An antibody Fv against a Roseobacteraceae antibiotic biosynthesis monooxygenase

The starting design was an antibody Fv seated against helices and neighbouring loops of an antibiotic biosynthesis monooxygenase from Roseobacteraceae. Every structure and binding outcome here was computed, not measured.

Target sequence: MNEIVIIARIVPEDGQSDLVRAAIEELAFASREEAGNKGYDVFVSPHRRSEFLIHEIWSGAQAIINHGRMSHMVRFKEAVNGKAQISVQKLAKL

Starting design: VH: QVQLQQSGPRLVRPSQTLSLTCAISGDSINARGVYWSWIRQSPSRGLEWLGRTFGRSSRYNKYAVSVESRITVNPDTSRNQFTLQLNSVTPEDTALYYCARVKESKDGNSSIDYWGQGTLVTVSS VL: QSALTQPASVSGSPGQSITISCTGTSSDVGFGYSVHWYQQHPDKAPKVLLYEDSKRPSGVSSRFSGSKSGNTASLTISGLQAEDQADYHCQSTTIRGFLVFGGGTKLTVL

Backbone model:
Amino acid sequence: MNEIVIIARIVPEDGQSDLVRAAIEELAFASREEAGNKGYDVFVSPHRRSEFLIHEIWSGAQAIINHGRMSHMVRFKEAVNGKAQISVQKLAKL
Amino acid sequence: QVQLQQSGPRLVRPSQTLSLTCAISGDSINARGVYWSWIRQSPSRGLEWLGRTFGRSSRYNKYAVSVESRITVNPDTSRNQFTLQLNSVTPEDTALYYCARVKESKDGNSSIDYWGQGTLVTVSS
Amino acid sequence: QSALTQPASVSGSPGQSITISCTGTSSDVGFGYSVHWYQQHPDKAPKVLLYEDSKRPSGVSSRFSGSKSGNTASLTISGLQAEDQADYHCQSTTIRGFLVFGGGTKLTVL
């Protein structure tokens, strides 16, 4: 199994949740079209409605490198810069 | 004091494009923590949110599913205003149209804090 | 069909209290999103009456109060006055970021 799992947590600043949600939705739509993407799902919690969690599955490390350089990723970073806190965890499935 | 002043034609023929403008005073279209929307009201559907824009960019516009194939909302930062264009109108688009400022609060609970005066648009031949 | 359900009409006499309900679904009010209320007099634009379930903007009388439990929000008007005769709309947000409204309630003061 060469698949890599990513969990991204995105926490918008106050007053930025709708903008950040829209940016995430654009990012997710485009990311699902990448050849190396095996899954890209966005979640929101009923307990932390201003927090977004992204569960990503990639075919391997090269797919993640390619993803980081895509125009939709560049646009996403620019759109949310200074408007959200982002943390990323790379995981292996048990 | 934020004020939203609407303008545009009140009569539109079927199949044409409905166009309305909302001019903003007392705030900037680029203000942080808000976005700008169009809402319409009819006896059969009540209040219906149509769509939104975030100031200088239409990239993150979102539209109600019922109109998404026919609607465009365009910001104009140089004139501090935004427009509604609804293509291919039918008599079912006859309604009272409002522009609005939507304020985002904690946890994404968006509310409308300012409404335009309303424009009754009739779609009839 | 409206995403939020309100009674079509309610009525009361001056000095009484009335309550208007607004019931949503698990993907809006029941998910935990706030309910906002707008008052609309005839031939006027709506104006915000309550936001975030129960908060009053400056200039709104304390006779207007709000609460929310589960899928249902409530607007209560105490000490009913003739000028309270108006349409009342509730609004919330869905998990996908759409604004959704109730069908509206016509309040008649007898």

Numbering is sequential along each chain. Binder residues carry the prefix VH or VL, and unprefixed residues belong to the target.

VH Y35, VH R52, VH F54 and VH S110 gathered around D18, while VH E104 hydrogen-bonded to the backbone of Q16, S17 and D18 at the start of a helix. Farther along that helix, VH Y60 lay over L19, A22 and A23, and VH K62 and VH R59 formed salt bridges with E25 and E26, respectively. VH R32 paired with E13, and the first VL loop rested against the target loop carrying R49.

When VL R96H was modeled, the complex was stabilized. Histidine, like the arginine before it, only brushed R21 and E25 from the third VL loop. Elsewhere, VH R59 settled against R75 and VH D107 gained a salt bridge with R49. Less positive charge near R21 may have helped, but the local contacts offered no clear explanation. This candidate became the working design, the base for further changes.

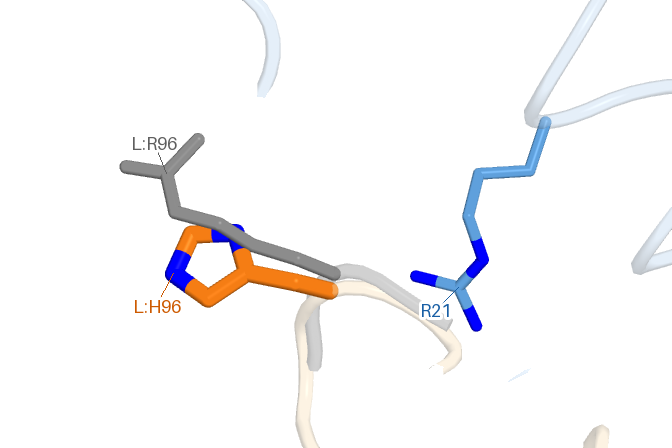
VL R96H is shown beside R21, with the old side chain gray, the new one orange and the target's residues blue. In every panel, a dashed line is a polar contact in that particular model; the text follows the consensus of the predictions, so the two can differ.

The computed guess for VH Y60F was that it strengthened binding. This ring in the second VH loop covered L19, A22, A23 and A79 both before and after, and neighbouring VH R59 gained a hydrogen bond to the R75 backbone. Such a nonpolar patch probably suited a ring with no hydroxyl to pull out of water. The change was kept.

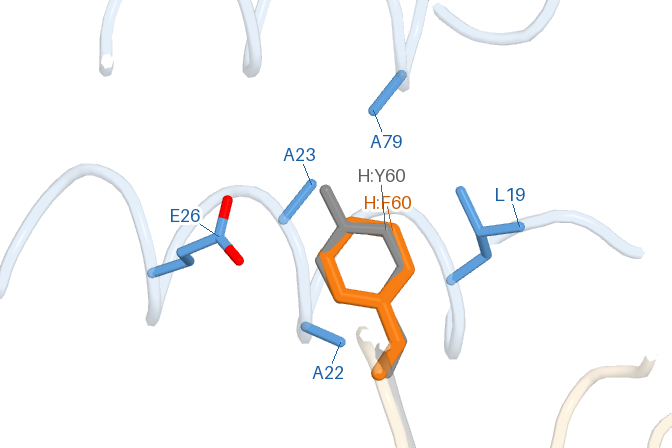
VH Y60F is shown with L19, A22, A23, E26 and A79.

As for VH D107G, predicted binding was essentially unaffected. In the working design, this aspartate in the third VH loop now only grazed R49 and S50, whereas glycine made a hydrogen bond to R49 through its backbone. One modest interaction may simply have replaced another, and the aspartate stayed.

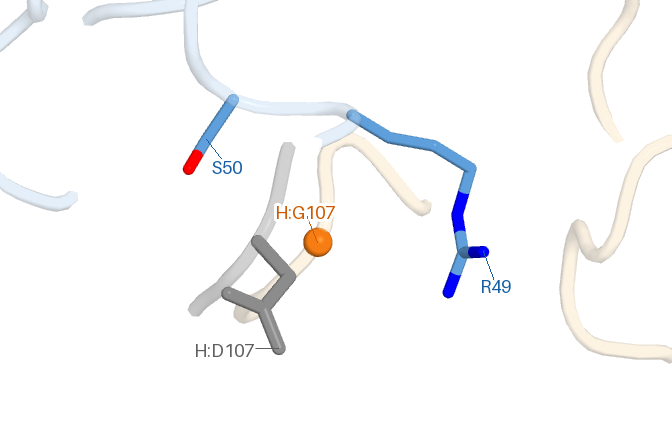
VH D107G is shown with R49 and S50.

VL T93I was expected to leave the complex about as stable as before. The threonine, in the third VL loop, had no lasting contact with the target. Isoleucine just reached D18 and R21, while VH E104 stopped packing against D18. The added bulk apparently buried too little to matter, and the change was not kept.

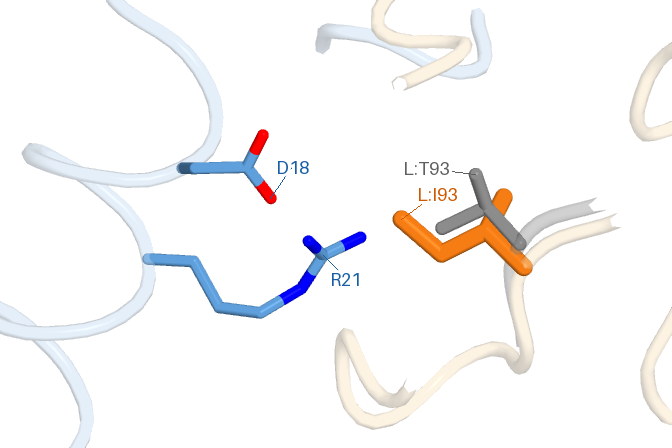
VL T93I is shown with D18 and R21.

The binder was next modified through VH K106D, and its predicted affinity fell sharply. The lysine, in the third VH loop, had no persistent contact in the working design. Aspartate lay against D14 and made hydrogen bonds involving G15, S17 and S50, but VH R32 lost E13 and Q16, and VL F31 came away from R49. Placing a carboxylate beside the negative D14 probably cost more than the new bonds repaid. Lysine was retained.

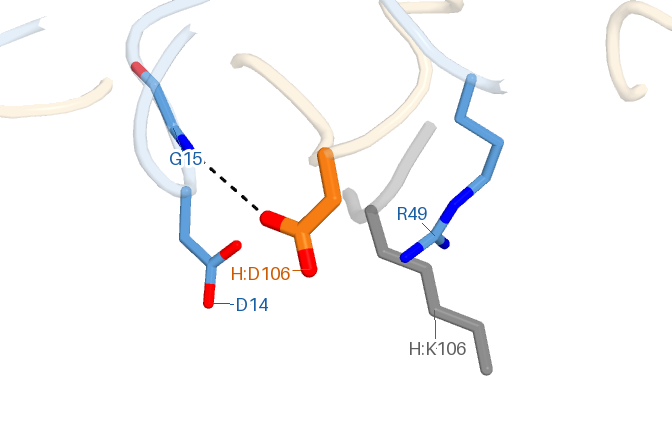
VH K106D is shown with D14, G15 and R49.

Once VH S110N was introduced, the binder was predicted to hold the target more loosely. Both side chains hydrogen-bonded to D18 from the third VH loop, and VH D107 and VH N109 even gained bonds to R49. The contacts did not explain the loss, and serine stayed.

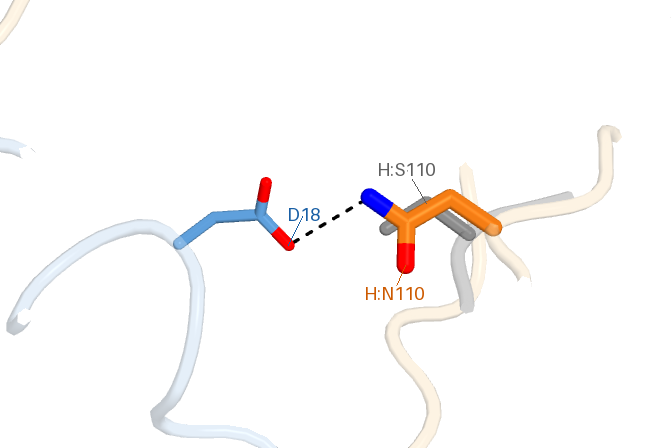
VH S110N is shown with D18.

When VH Y35F was modeled, the complex was strongly destabilized. The ring, in the first VH loop, still leaned on D18 without its hydroxyl. VH R52 gained a salt bridge with D18 and the charge of VH E104 no longer sat close to that aspartate, but VH R32 lost E13 and VH F60 lost L19. These mixed shifts did not readily account for so large a drop. The candidate was set aside.

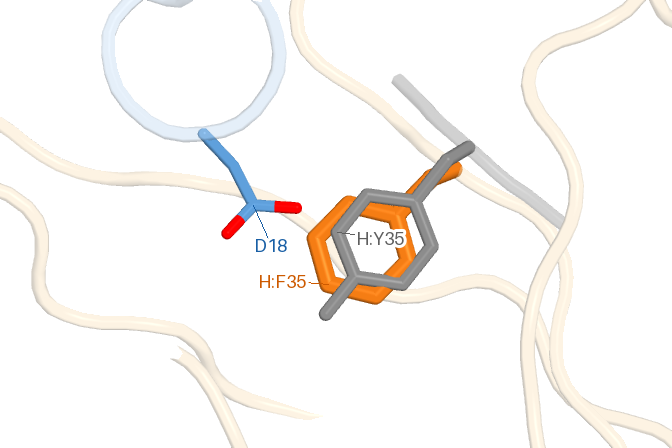
VH Y35F is shown with D18.

The estimate for VH R59Y was that it greatly weakened binding. From the second VH loop, arginine had paired with E26 and bonded to the R75 backbone, despite the like charge of R75. Tyrosine touched both residues and hydrogen-bonded to R75, but could form no salt bridge. VH F60 gained contact with E26, and VH R32 lost E13. The missing charge opposite E26 was the likely cause, and arginine was retained.

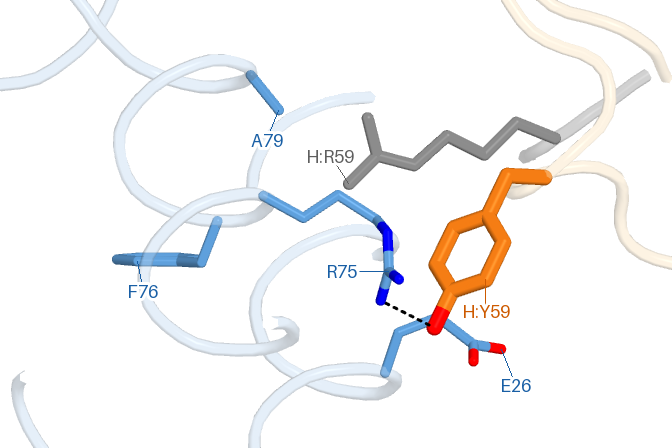
VH R59Y is shown with E26, R75, F76 and A79.

In the case of VH Y35I, predicted binding improved. Isoleucine rested against D18 as tyrosine had, and VH R52 gained its salt bridge there. VH F60 lost L19, VH E104 no longer packed against D18, and VH S110 lost its hydrogen bond. Phenylalanine had brought the same salt bridge with the opposite outcome, so that bridge alone could not explain the gain. A smaller, branched side chain may have fitted better. The change joined the working design.

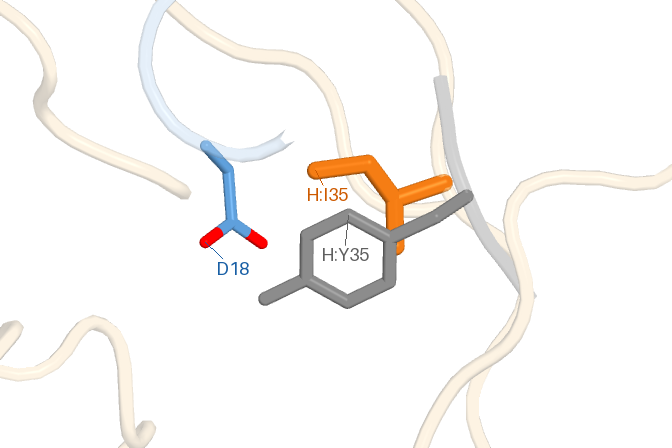
VH Y35I is shown with D18.

VH D107G, tried again on this new background, was expected to leave the complex much as it was. Aspartate and glycine both merely skimmed R49 and S50, suggesting that the side chain contributed little. The change was not taken up.

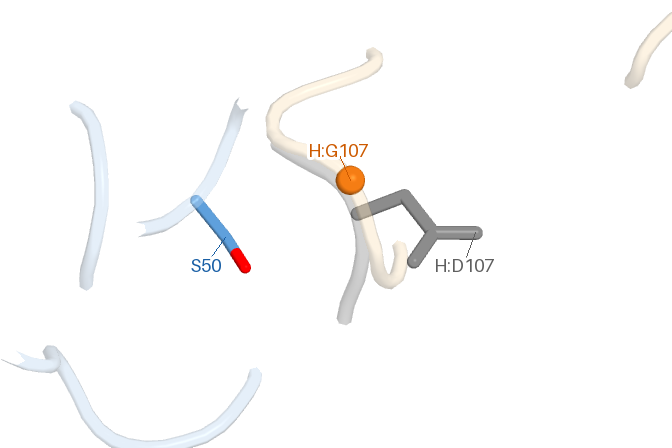
VH D107G is shown with S50.

The binder was then altered through VH R32K, and its predicted affinity held steady. By this stage the arginine, in the first VH loop, lay against Q16 and bonded to the G82 backbone instead of pairing with E13. Lysine kept only a light touch on Q16, so those contacts seemed dispensable. Arginine remained.

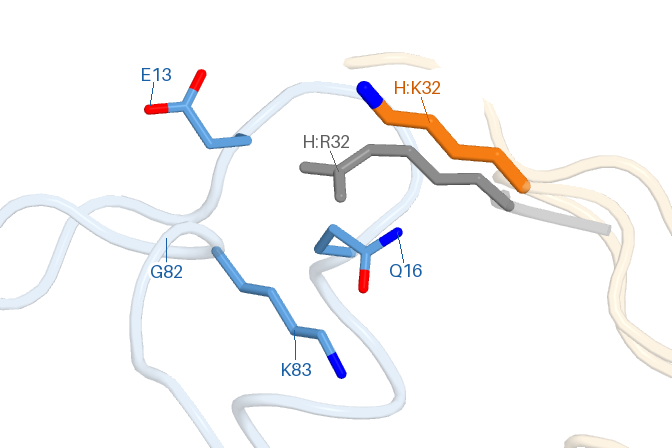
VH R32K is shown with E13, Q16, G82 and K83.

Once VL H96R was in place, the binder was predicted to bind about as before. Either residue made only glancing contact with R21 and E25. Because this reversed the first change, the earlier advantage of histidine may have depended on the rest of the design. Histidine was nevertheless retained.

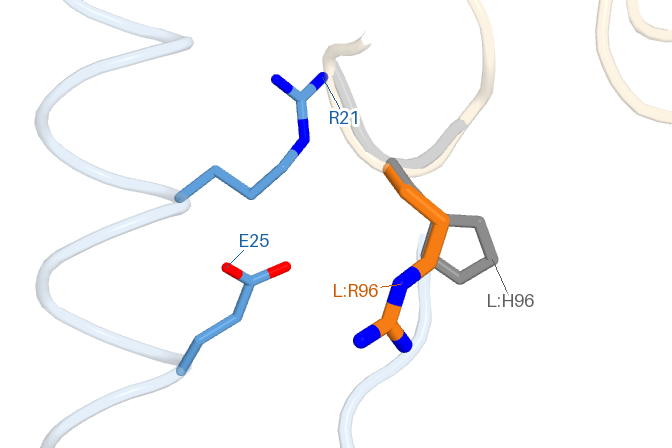
VL H96R is shown with R21 and E25.

When VH S105R was modeled, the complex was destabilized. Serine had lightly touched G15, whereas arginine found no steady partner. VH K106 lost its contact with D14, and VH R32 lost its bond to G82. The long side chain perhaps unsettled the third VH loop, and the candidate was dropped.

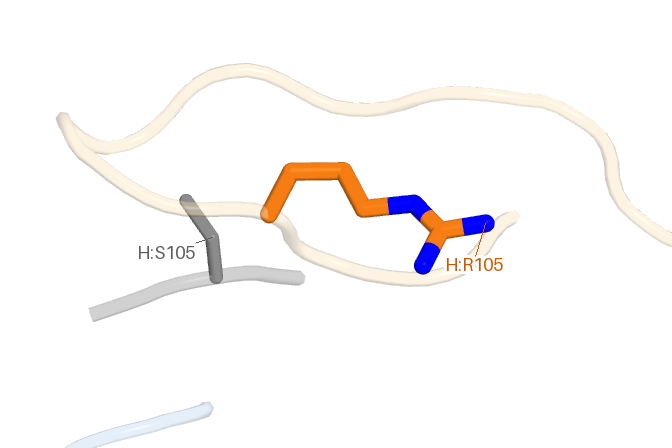
VH S105R is shown with no target residue near enough to be drawn.

The expectation for VH E104P was that it weakened binding. Glutamate had hydrogen-bonded to the backbone from Q16 to D18 and to the S17 side chain, as carboxylates often do at the exposed start of a helix. Proline touched only G15, and the binder shifted. VH R32, VH F60 and VH K106 found new contacts, but VH R32 lost G82, VH R52 lost its salt bridge and VL F31 left V44. Losing the helix cap probably outweighed the gains, and glutamate stayed.

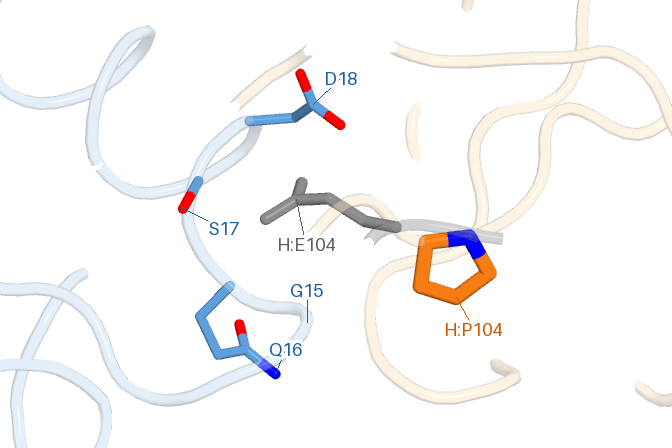
VH E104P is shown with G15, Q16, S17 and D18.

With VH R59F, predicted binding suffered badly. Phenylalanine lay against E26 and R75 without arginine's salt bridge or backbone hydrogen bond. VH E104 and VH S110 regained contacts with D18 and VL H96 bonded to E25, while VH R32 lost G82 and VH R52 lost its bridge to D18. As with tyrosine, aromatic packing appeared a poor substitute for a charge pair. The change was rejected.

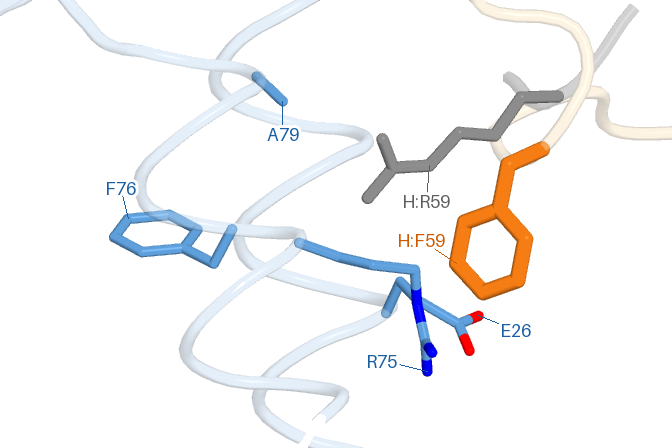
VH R59F is shown with E26, R75, F76 and A79.

The best design carried VH Y35I/Y60F and VL R96H. It was predicted to bind far better than the start, and its interface was modeled with confidence.

Final design: VH: QVQLQQSGPRLVRPSQTLSLTCAISGDSINARGVIWSWIRQSPSRGLEWLGRTFGRSSRFNKYAVSVESRITVNPDTSRNQFTLQLNSVTPEDTALYYCARVKESKDGNSSIDYWGQGTLVTVSS VL: QSALTQPASVSGSPGQSITISCTGTSSDVGFGYSVHWYQQHPDKAPKVLLYEDSKRPSGVSSRFSGSKSGNTASLTISGLQAEDQADYHCQSTTIHGFLVFGGGTKLTVL

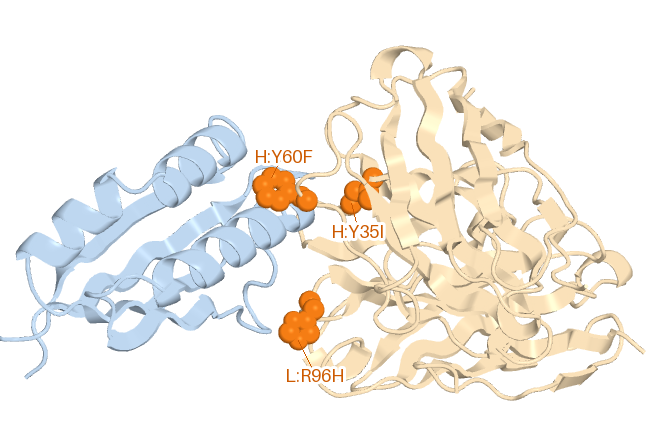
The final complex is shown with the target pale blue, the binder pale orange and the side chains that differ from the start as orange spheres.

For this target, the predictions favored arginine at VH 59 to meet E26 and the R75 backbone, glutamate at VH 104 to cap the helix at S17, and phenylalanine at VH 60 over the alanine-rich patch. Near D18 they preferred isoleucine at VH 35 and serine at VH 110. VH R52, VH F54, VH K62 and the VL contacts around R21 and R49 completed the interface, though they were never varied. The changes tried at VH 32, VH 107 and VL 93 made little difference. The predictions disfavored an acid at VH 106 beside D14, aromatic rings at VH 59, phenylalanine at VH 35, proline at VH 104, and the larger side chains tried at VH 105 and VH 110.